User: Which surface of catechol 2,3-dioxygenase from Hyphomicrobiales does this 90-residue minibinder cover?

Target: MSAVRYFVRDVQEAIAFYTDVLEFELIAQYGPAMAIVRRGSLTLWLAGPRSSAAQPTAEGETPSAGGWNRIVLITDDLTSRQAGIEAAGCTIRVPLRTGPGGSQLVILDPSGNSIELFEEG

Starting binder: GVQEVTFKAGKLELVARVDDDYRLKIESNDGGVLSMKSVKADIKVKDDKLIIEMDKNVEYDNIVPFLNAFPGLKVKVKKEKDKVRITISN

This is the structural model for those sequences.
Amino acid sequence: MSAVRYFVRDVQEAIAFYTDVLEFELIAQYGPAMAIVRRGSLTLWLAGPRSSAAQPTAEGETPSAGGWNRIVLITDDLTSRQAGIEAAGCTIRVPLRTGPGGSQLVILDPSGNSIELFEEG
Amino acid sequence: GVQEVTFKAGKLELVARVDDDYRLKIESNDGGVLSMKSVKADIKVKDDKLIIEMDKNVEYDNIVPFLNAFPGLKVKVKKEKDKVRITISN
């Protein structure tokens, strides 16, 4: 089994987002330090600012959200889902786009991590 | 049957439980919680260590990062032919 690590500004805020908005299941939490959420076969490690994984490297780099690498969630009825995402106040990074292979929407979690919602064509 | 053990390390207390539906639950007195479905495991406390043994087929990779978040705990993973043993100590 594999996991993806996302750095988050607040673990409780992230849990609420992934469980309430994106229908992940909470697997584990240790206070403000970390949480583990899962949706189907996808496991996401949420690392808070006080976690060991979030500390600066020896060279002074601080791990952070904001990149373009992202988890992809296969989603039914993406057009209808977009309305709910906007109503929840989520930031849309790439608006709904339809191509030969299907439809794509890229949103941000509260910390700026990218999440792609994809509906197959 | 239901298995339940309590592990103590200083002020930290972990209660680990595996129920008849194979749900593993680990709770700490300082607010840590893990709950995983479909975990066929044997749990015990021996020689001041918490020991969790499960088949290699079990997706155990979420247990270790949770336990590693606790200050002062040492977590060892030993992989054997058909089993994985996770040993937690102070």
């Amino acid at each position: 089994m594999s996991a993806v690590r996302y750095f988050v500004r607040d673990v409780q805020e992230a849990i609420a987002f992934y469980t309430d908005v994106l229908e992940f299941e909470l697997i584990a939490q240790y206070g403000p330090a970390m949480a583990i959420v899962r949706r189907g076969s996808l496991t996401l490690w949420l690392a808070g600012p006080r976690s060991s994984a979030a500390q600066p490297t020896a060279e002074g780099e601080t791990p952070s959200a904001g990149g373009w690498n992202r988890i992809v969630l296969i989603t039914d009825d993406l057009t209808s889902r977009q309305a709910g995402i906007e109503a929840a106040g989520c930031t849309i990074r790439v608006p709904l786009r339809t191509g030969p292979g299907g439809s794509q929407l890229v949103i941000l979690d509260p910390s700026g991590n990218s999440i792609e919602l994809f509906e197959e064509g | 049957g239901v298995q339940e053990v309590t592990f103590k390390a200083g002020k930290l207390e972990l209660v680990a439980r595996v129920d008849d539906d194979y749900r593993l639950k680990i709770e700490s007195n300082d607010g840590g919680v893990l709950s995983m479905k479909s975990v066929k495991a044997d749990i015990k406390v021996k020689d001041d260590k918490l020991i969790i043994e499960m088949d290699k087929n079990v997706e155990y990779d979420n247990i270790v990062p949770f336990l590693n978040a606790f200050p002062g705990l040492k977590v060892k993973v030993k992989k054997e032919k058909d089993k994985v043993r996770i040993t937690i100590s102070n």

Expert: It covers the edge and face of a β-sheet. The binder's fourth strand pairs with the backbone of target Ile27 and Gln29, while its helix lies across target Tyr30, Ile36 and Trp45. All structures and outcomes here are computed predictions, untested by experiment.

User: Verdict on F70M in the binder?

Expert: Predicted to be beneficial, making this mutant the running best. Both side chains reach target Tyr30 from the loop after the helix. Flexible methionine may fit the ring more comfortably, though the contacts don't show why it wins.

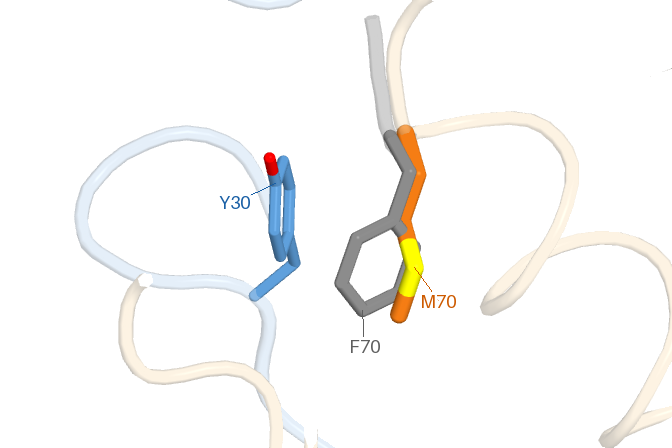
F70M beside target Tyr30, with the old side chain gray, the new one orange and the target blue. Dashes in these pictures mark polar contacts in a single prediction; the description keeps to bonds found in a majority of the models.

User: What's the verdict on F66Y?

Expert: Unfavourable, with much weaker predicted binding. Phe66, in the binder's helix, rests against target Ala28, Gln29 and Tyr30. With tyrosine, the binder cannot be placed reliably, perhaps because the added hydroxyl lacks room or a polar partner.

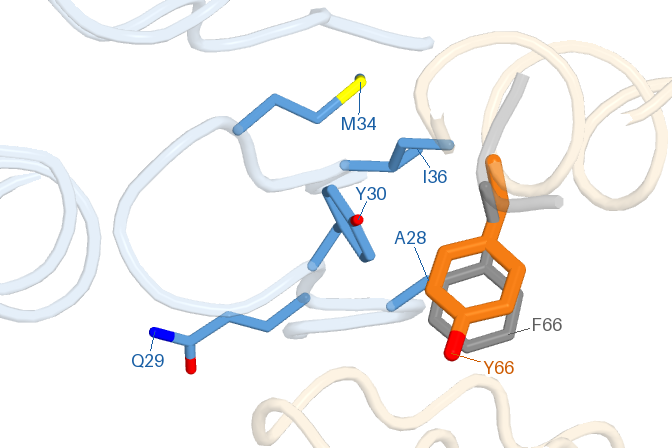
F66Y with target Ala28, Gln29, Tyr30, Met34 and Ile36.

User: Do G32W and S35Y together strengthen binding?

Expert: No, predicted binding gets far weaker. In the pairing strand, Gly32 only grazes target Gln29 and Tyr30, whereas tryptophan meets target Tyr30 and Gly31. Tyr35 keeps serine's backbone hydrogen bond to target Ile27 and reaches Leu26. The binder shifts, gaining a backbone bond between the two chains' Gly31 residues, but its Asp30 leaves target Tyr30 and its Leu34 leaves target Ala28. Either bulky ring could be responsible.

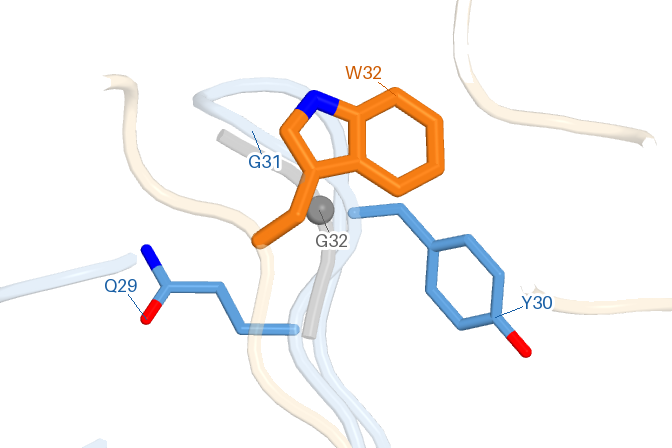
G32W with target Gln29, Tyr30 and Gly31.

User: Would you expect G32S to destabilise the complex?

Expert: Yes, it is likely destabilised severely. Glycine sits lightly against target Gln29 and Tyr30, while serine yields no dependable bound arrangement. This strand position may need glycine's tiny size or backbone freedom.

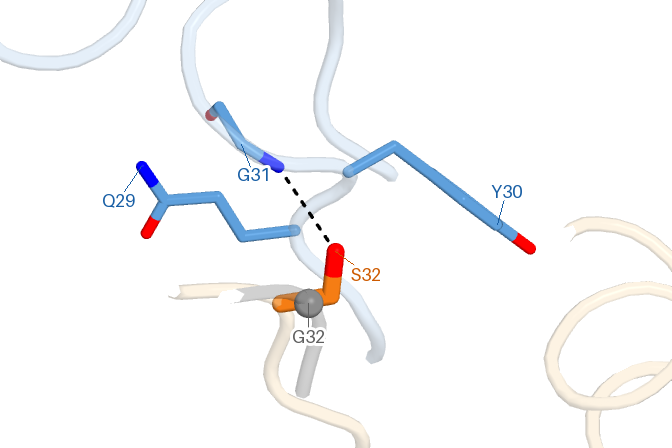
G32S with target Gln29, Tyr30 and Gly31.

User: Would the D61Q mutant bind better or worse than the running best?

Expert: Better, by prediction, and the mutation is kept. Both residues touch target Met1 from the binder's helix. A longer, uncharged side chain may be a more suitable neighbour for methionine.

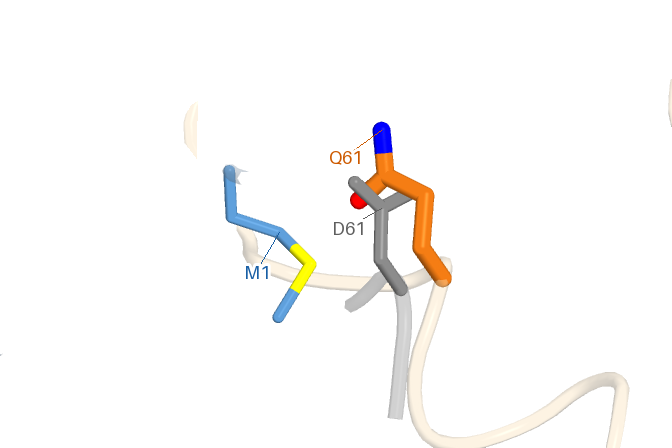
D61Q beside target Met1.

User: Verdict on S35I?

Expert: Strongly detrimental in the prediction. The backbone bond to target Ile27 survives, so the contacts don't explain the drop. A branched, hydrophobic side chain may fit poorly where the strands meet.

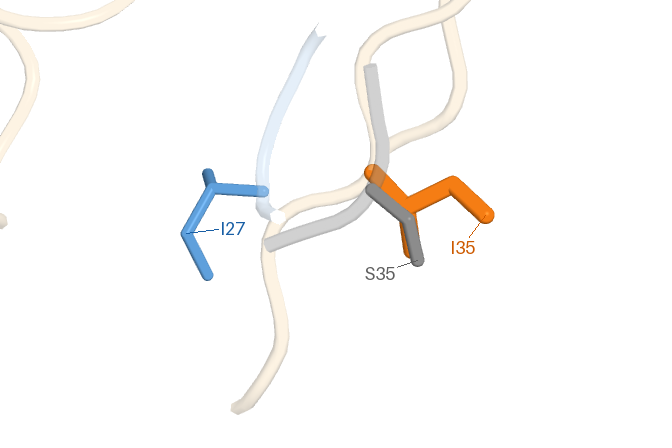
S35I beside target Ile27.

User: What's the verdict on G31K?

Expert: Unfavourable, with weaker modelled binding. Binder Gly31, in the pairing strand, just brushes target Gln29. Lysine touches target Gly31 and forms a backbone bond with it, while binder Phe66 loses target Met34. The cause is unclear, but an added hydrogen bond evidently guarantees no gain.

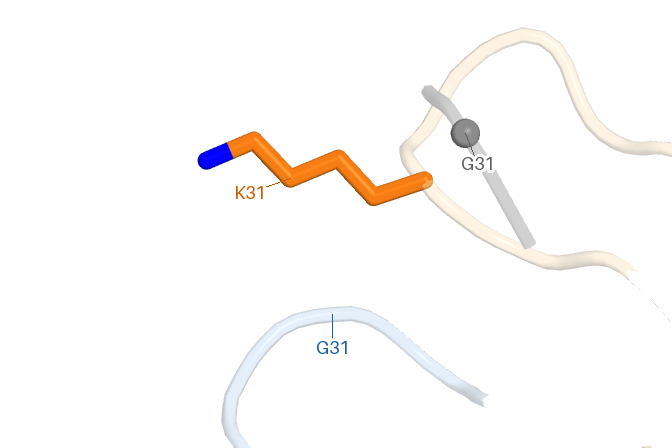
Binder mutation G31K beside the target's Gly31.

User: Do P65A and A69E together strengthen binding?

Expert: Yes, predicted binding strengthens, and both helix mutations join the running best. Ala65 retains proline's contact with target Trp45. Where Ala69 reaches only target Tyr30, glutamate also meets Met34 and Ser51 and hydrogen-bonds to the backbone and side chain of Ser52, although binder Phe66 loses target Met34. A carboxylate suits those donors and may explain the gain, but neither mutation is tested alone.

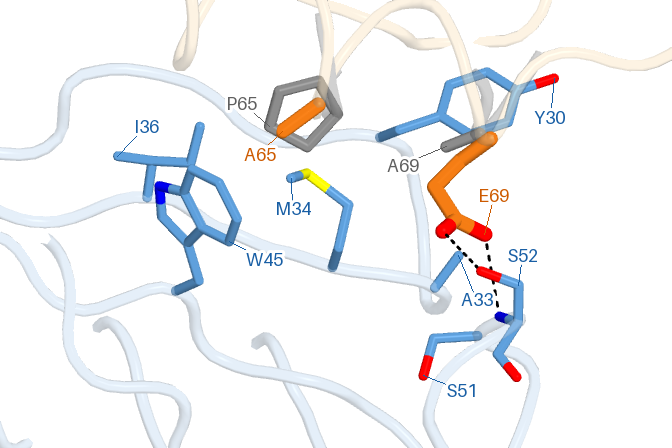
P65A and A69E with target residues including Tyr30, Met34, Trp45, Ser51 and Ser52.

User: Would you expect S35P to destabilise the complex?

Expert: Yes, a large loss of stability is likely. Serine's backbone bond to target Ile27 disappears, leaving proline skimming Ile27 and Ala28. Binder Lys37 also loses its salt bridge to target Glu25, though the two Gly31 backbones pair. Proline has no amide hydrogen to donate, which probably disrupts the strand pairing.

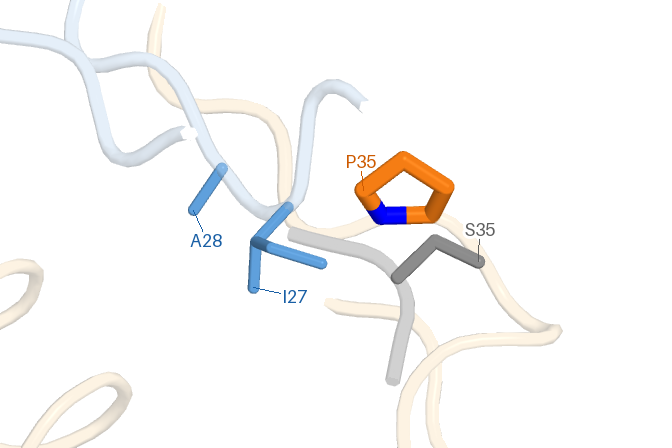
S35P with target Ile27 and Ala28.

User: Would the mutant with V15T and N62L bind better or worse than the running best?

Expert: Worse, as modelled. Binder position 15, in the second strand, has no lasting target contact either way. In the helix, Asn62 touches target Ile36 and hydrogen-bonds to Trp45; leucine touches target Met1 and Ile36 but cannot make that bond. This is the likelier cause, although V15T could affect the binder's fold.

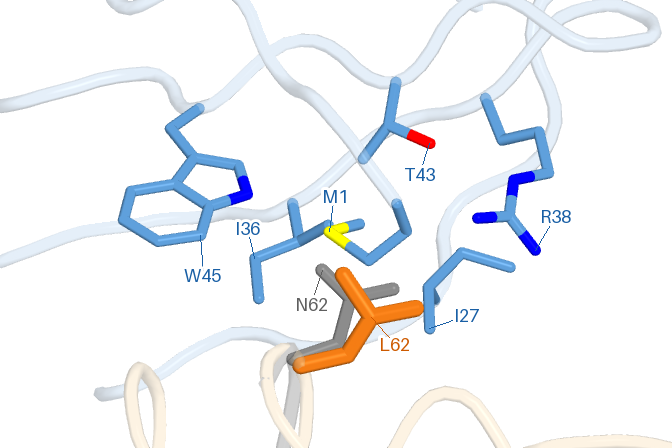
N62L with target residues including Met1, Ile36 and Trp45.

User: Verdict on F7W with S38N?

Expert: Predicted to be neutral, so the running best stands. Neither binder position, in the first strand and a loop respectively, engages the target steadily before or after. A backbone bond appears between the Gly31 residues without evident benefit.

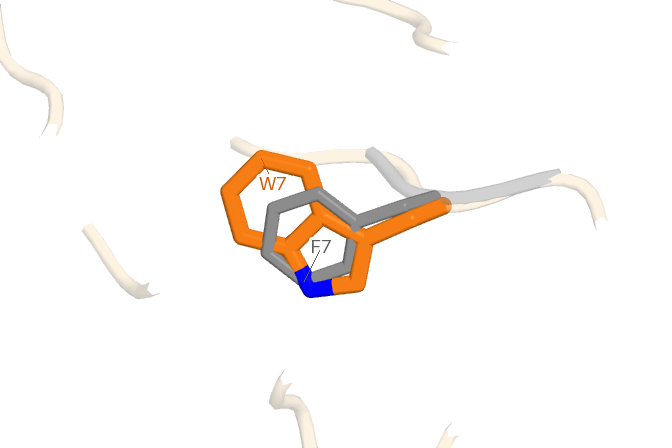
F7W, with no target residue near enough to draw.

User: What's the verdict on N62L with E69H?

Expert: Unfavourable, with far weaker computed binding. Leu62 trades target Ile36 and the Trp45 bond for Met1, Ile27 and Arg38. His69 keeps target Tyr30 and Met34 but loses Ser51 and both bonds to Ser52. Binder Lys37, Glu59 and Phe66 also part from target Glu25, Met1 and Gln29, respectively. Removing two polar anchors plausibly loosens the helix.

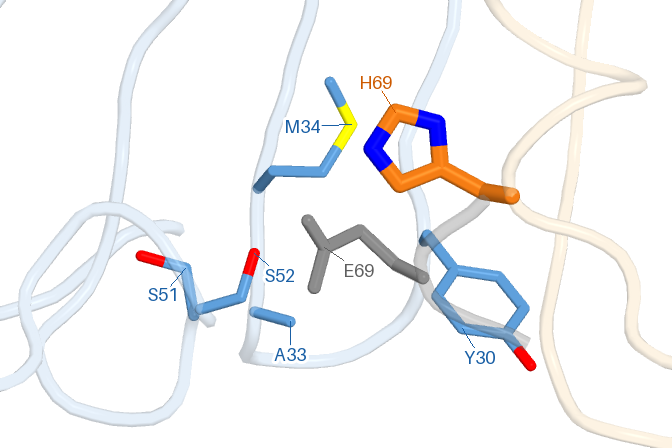
E69H with target Tyr30, Ala33, Met34, Ser51 and Ser52.

User: Does Q61K strengthen binding?

Expert: No, binding is predicted to weaken. Lysine touches target Met1 just as glutamine does, so the contacts leave the cause open. Since glutamine outperforms both aspartate and lysine, this site may prefer no charge.

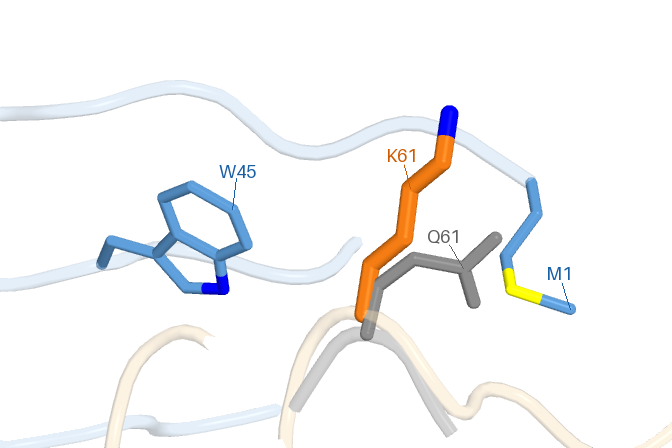
Q61K with target Met1 and Trp45.

User: Would you expect E59M to destabilise the complex?

Expert: No, stability likely stays about the same, and the mutation isn't kept. In a binder loop, Glu59 touches target Met1 and forms a salt bridge with Arg38. Methionine gives up the bridge but adds target Ser2, Ala3 and Thr43, while binder Gln61 moves from target Met1 to Trp45. Broader packing may offset the lost charge pair.

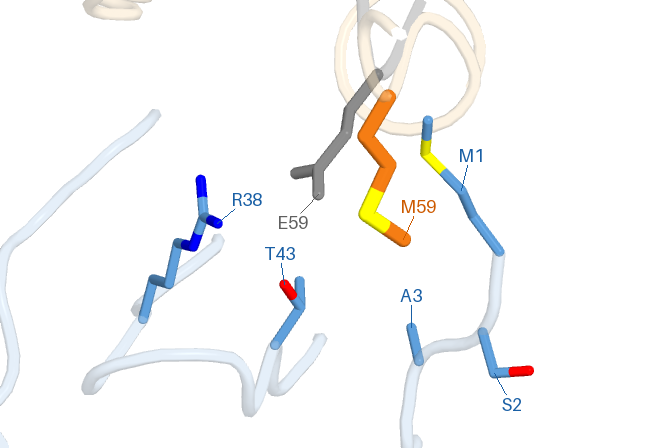
E59M with target Met1, Ser2, Ala3, Arg38 and Thr43.

User: Would the mutant with S35F and E69F bind better or worse than the running best?

Expert: Far worse, by prediction. Phe35 retains the backbone bond to target Ile27. Phe69 adds target Ala33 but forfeits the Ser52 bonds. Binder Phe66 and Pro71 lose target Tyr30, while the Gly31 backbones pair. Both bulk in the strand and lost hydrogen bonds from the helix could contribute.

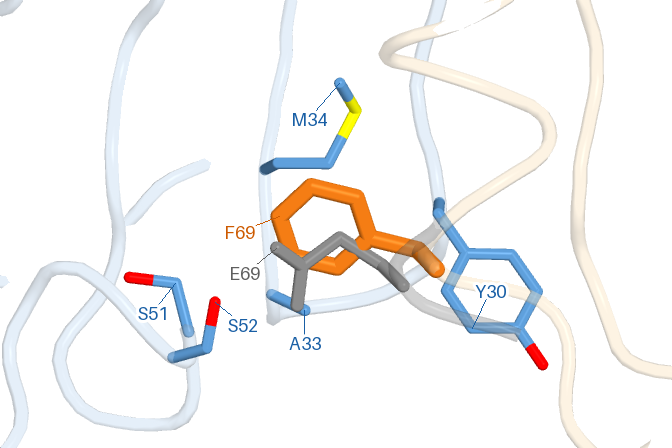
E69F with target Tyr30, Ala33, Met34, Ser51 and Ser52.

User: Verdict on N62W?

Expert: Predicted to be highly detrimental. Tryptophan lies against target Ala3, Thr43 and Trp45, but asparagine's Ile36 contact and Trp45 hydrogen bond are gone. Both leucine-bearing mutants lose that bond too, suggesting this spot needs a compact polar group.

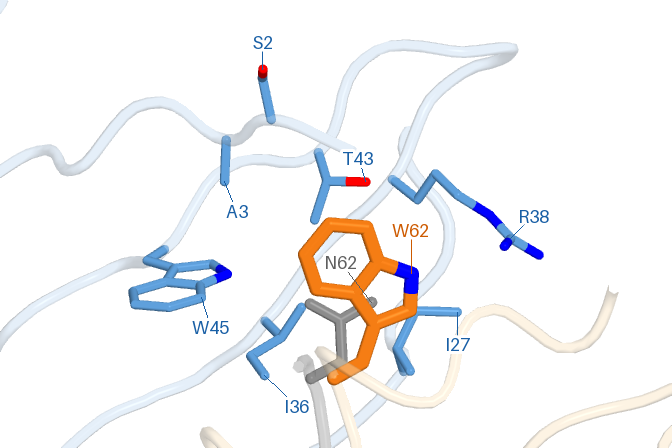
N62W with target residues including Ala3, Ile36, Thr43 and Trp45.

User: What's the verdict on F66L?

Expert: Neutral. Predicted binding is about unchanged, so Phe66 stays. Leucine keeps target Ala28, Gln29 and Tyr30 and adds Met34 and Ile36. The strand pairing rearranges: binder Val33 bonds to target Gly31 instead of Gln29, which now bonds to binder Ser35. Binder Met36 gains target Ala28, and binder Asp30 loses target Tyr30. Given the tyrosine result, being nonpolar seems to matter more here than being aromatic.

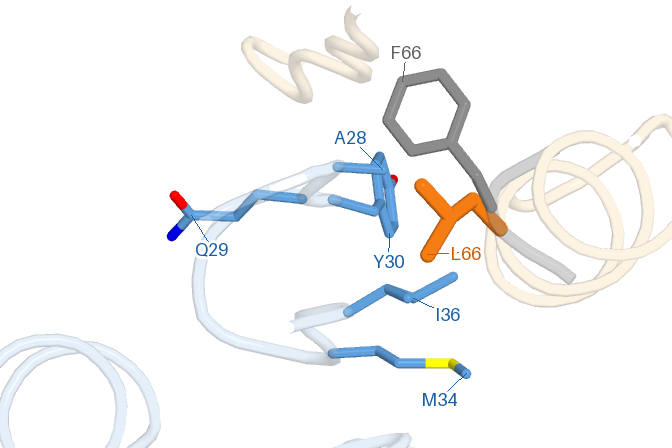
F66L with target Ala28, Gln29, Tyr30, Met34 and Ile36.

User: Does E80K strengthen binding?

Expert: No, modelled binding stays about the same, and the mutation is left out. Neither residue in this binder loop makes sustained contact with the target, which probably explains why reversing the charge matters little.

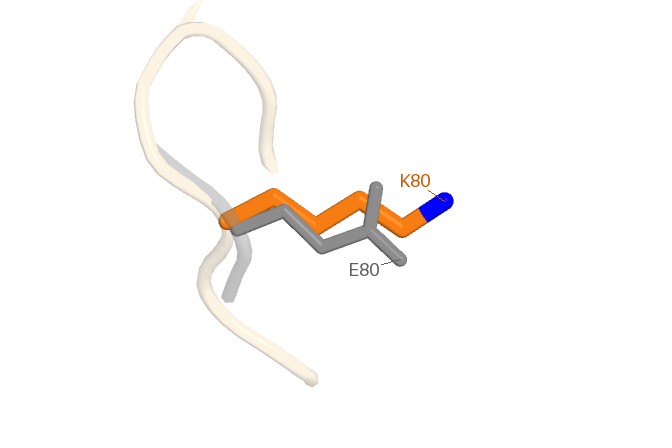
E80K, with no target residue close enough to show.

User: Would you expect D20E with N90Q to destabilise the complex?

Expert: No, stability is likely much the same, and the running best is retained. Both mutations lengthen a binder loop side chain while preserving its chemistry, and neither site touches the target consistently before or after.

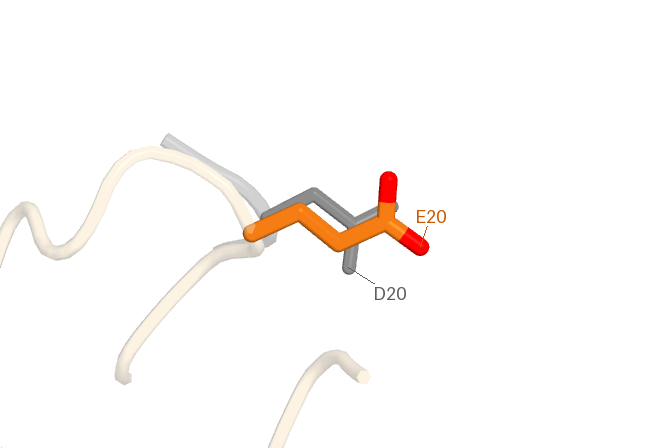
D20E, with no target residue within drawing range.

User: Which design ranks best overall?

Expert: The one carrying F70M, D61Q, P65A and A69E, which is predicted to bind far better than the start and has a confidently modelled interface.

Its sequence: GVQEVTFKAGKLELVARVDDDYRLKIESNDGGVLSMKSVKADIKVKDDKLIIEMDKNVEYQNIVAFLNEMPGLKVKVKKEKDKVRITISN

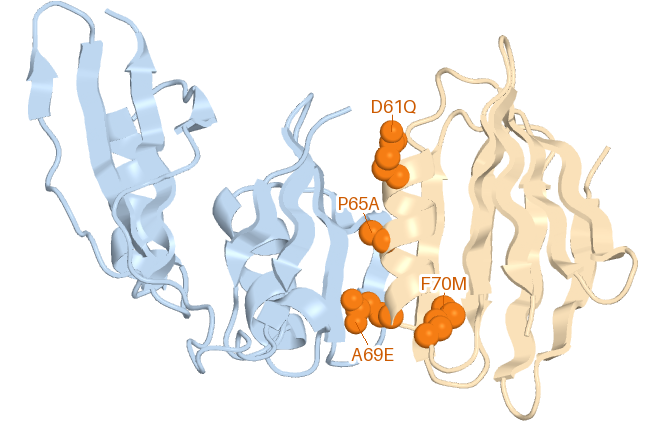
The whole final complex, with the target pale blue, the binder pale orange and side chains that differ from the start as orange spheres.

User: What does this target want from a binder?

Expert: The predictions favour a strand paired along the sheet edge, with binder Val33 and Ser35 making backbone bonds to target Gln29 and Ile27, and binder Lys37 bridging to target Glu25. Small residues do best at three strand positions: glycine at 31 and 32, and serine at 35.

On the helix, they favour polar anchors around a nonpolar centre. Binder Asn62 bonds to target Trp45, and binder Glu69, introduced alongside Ala65, bonds to target Ser52. Between them, position 66 takes phenylalanine or leucine. Uncharged glutamine at 61 suits target Met1, and methionine at 70 joins binder Asp30 and Pro71 around target Tyr30. Binder position 59 accepts glutamate or methionine.

They disfavour lysine at binder positions 31 or 61, even a small side chain at 32, bulk or proline at 35, tyrosine at 66, and mutants that trade the hydrogen bonds at 62 or 69 for packing alone.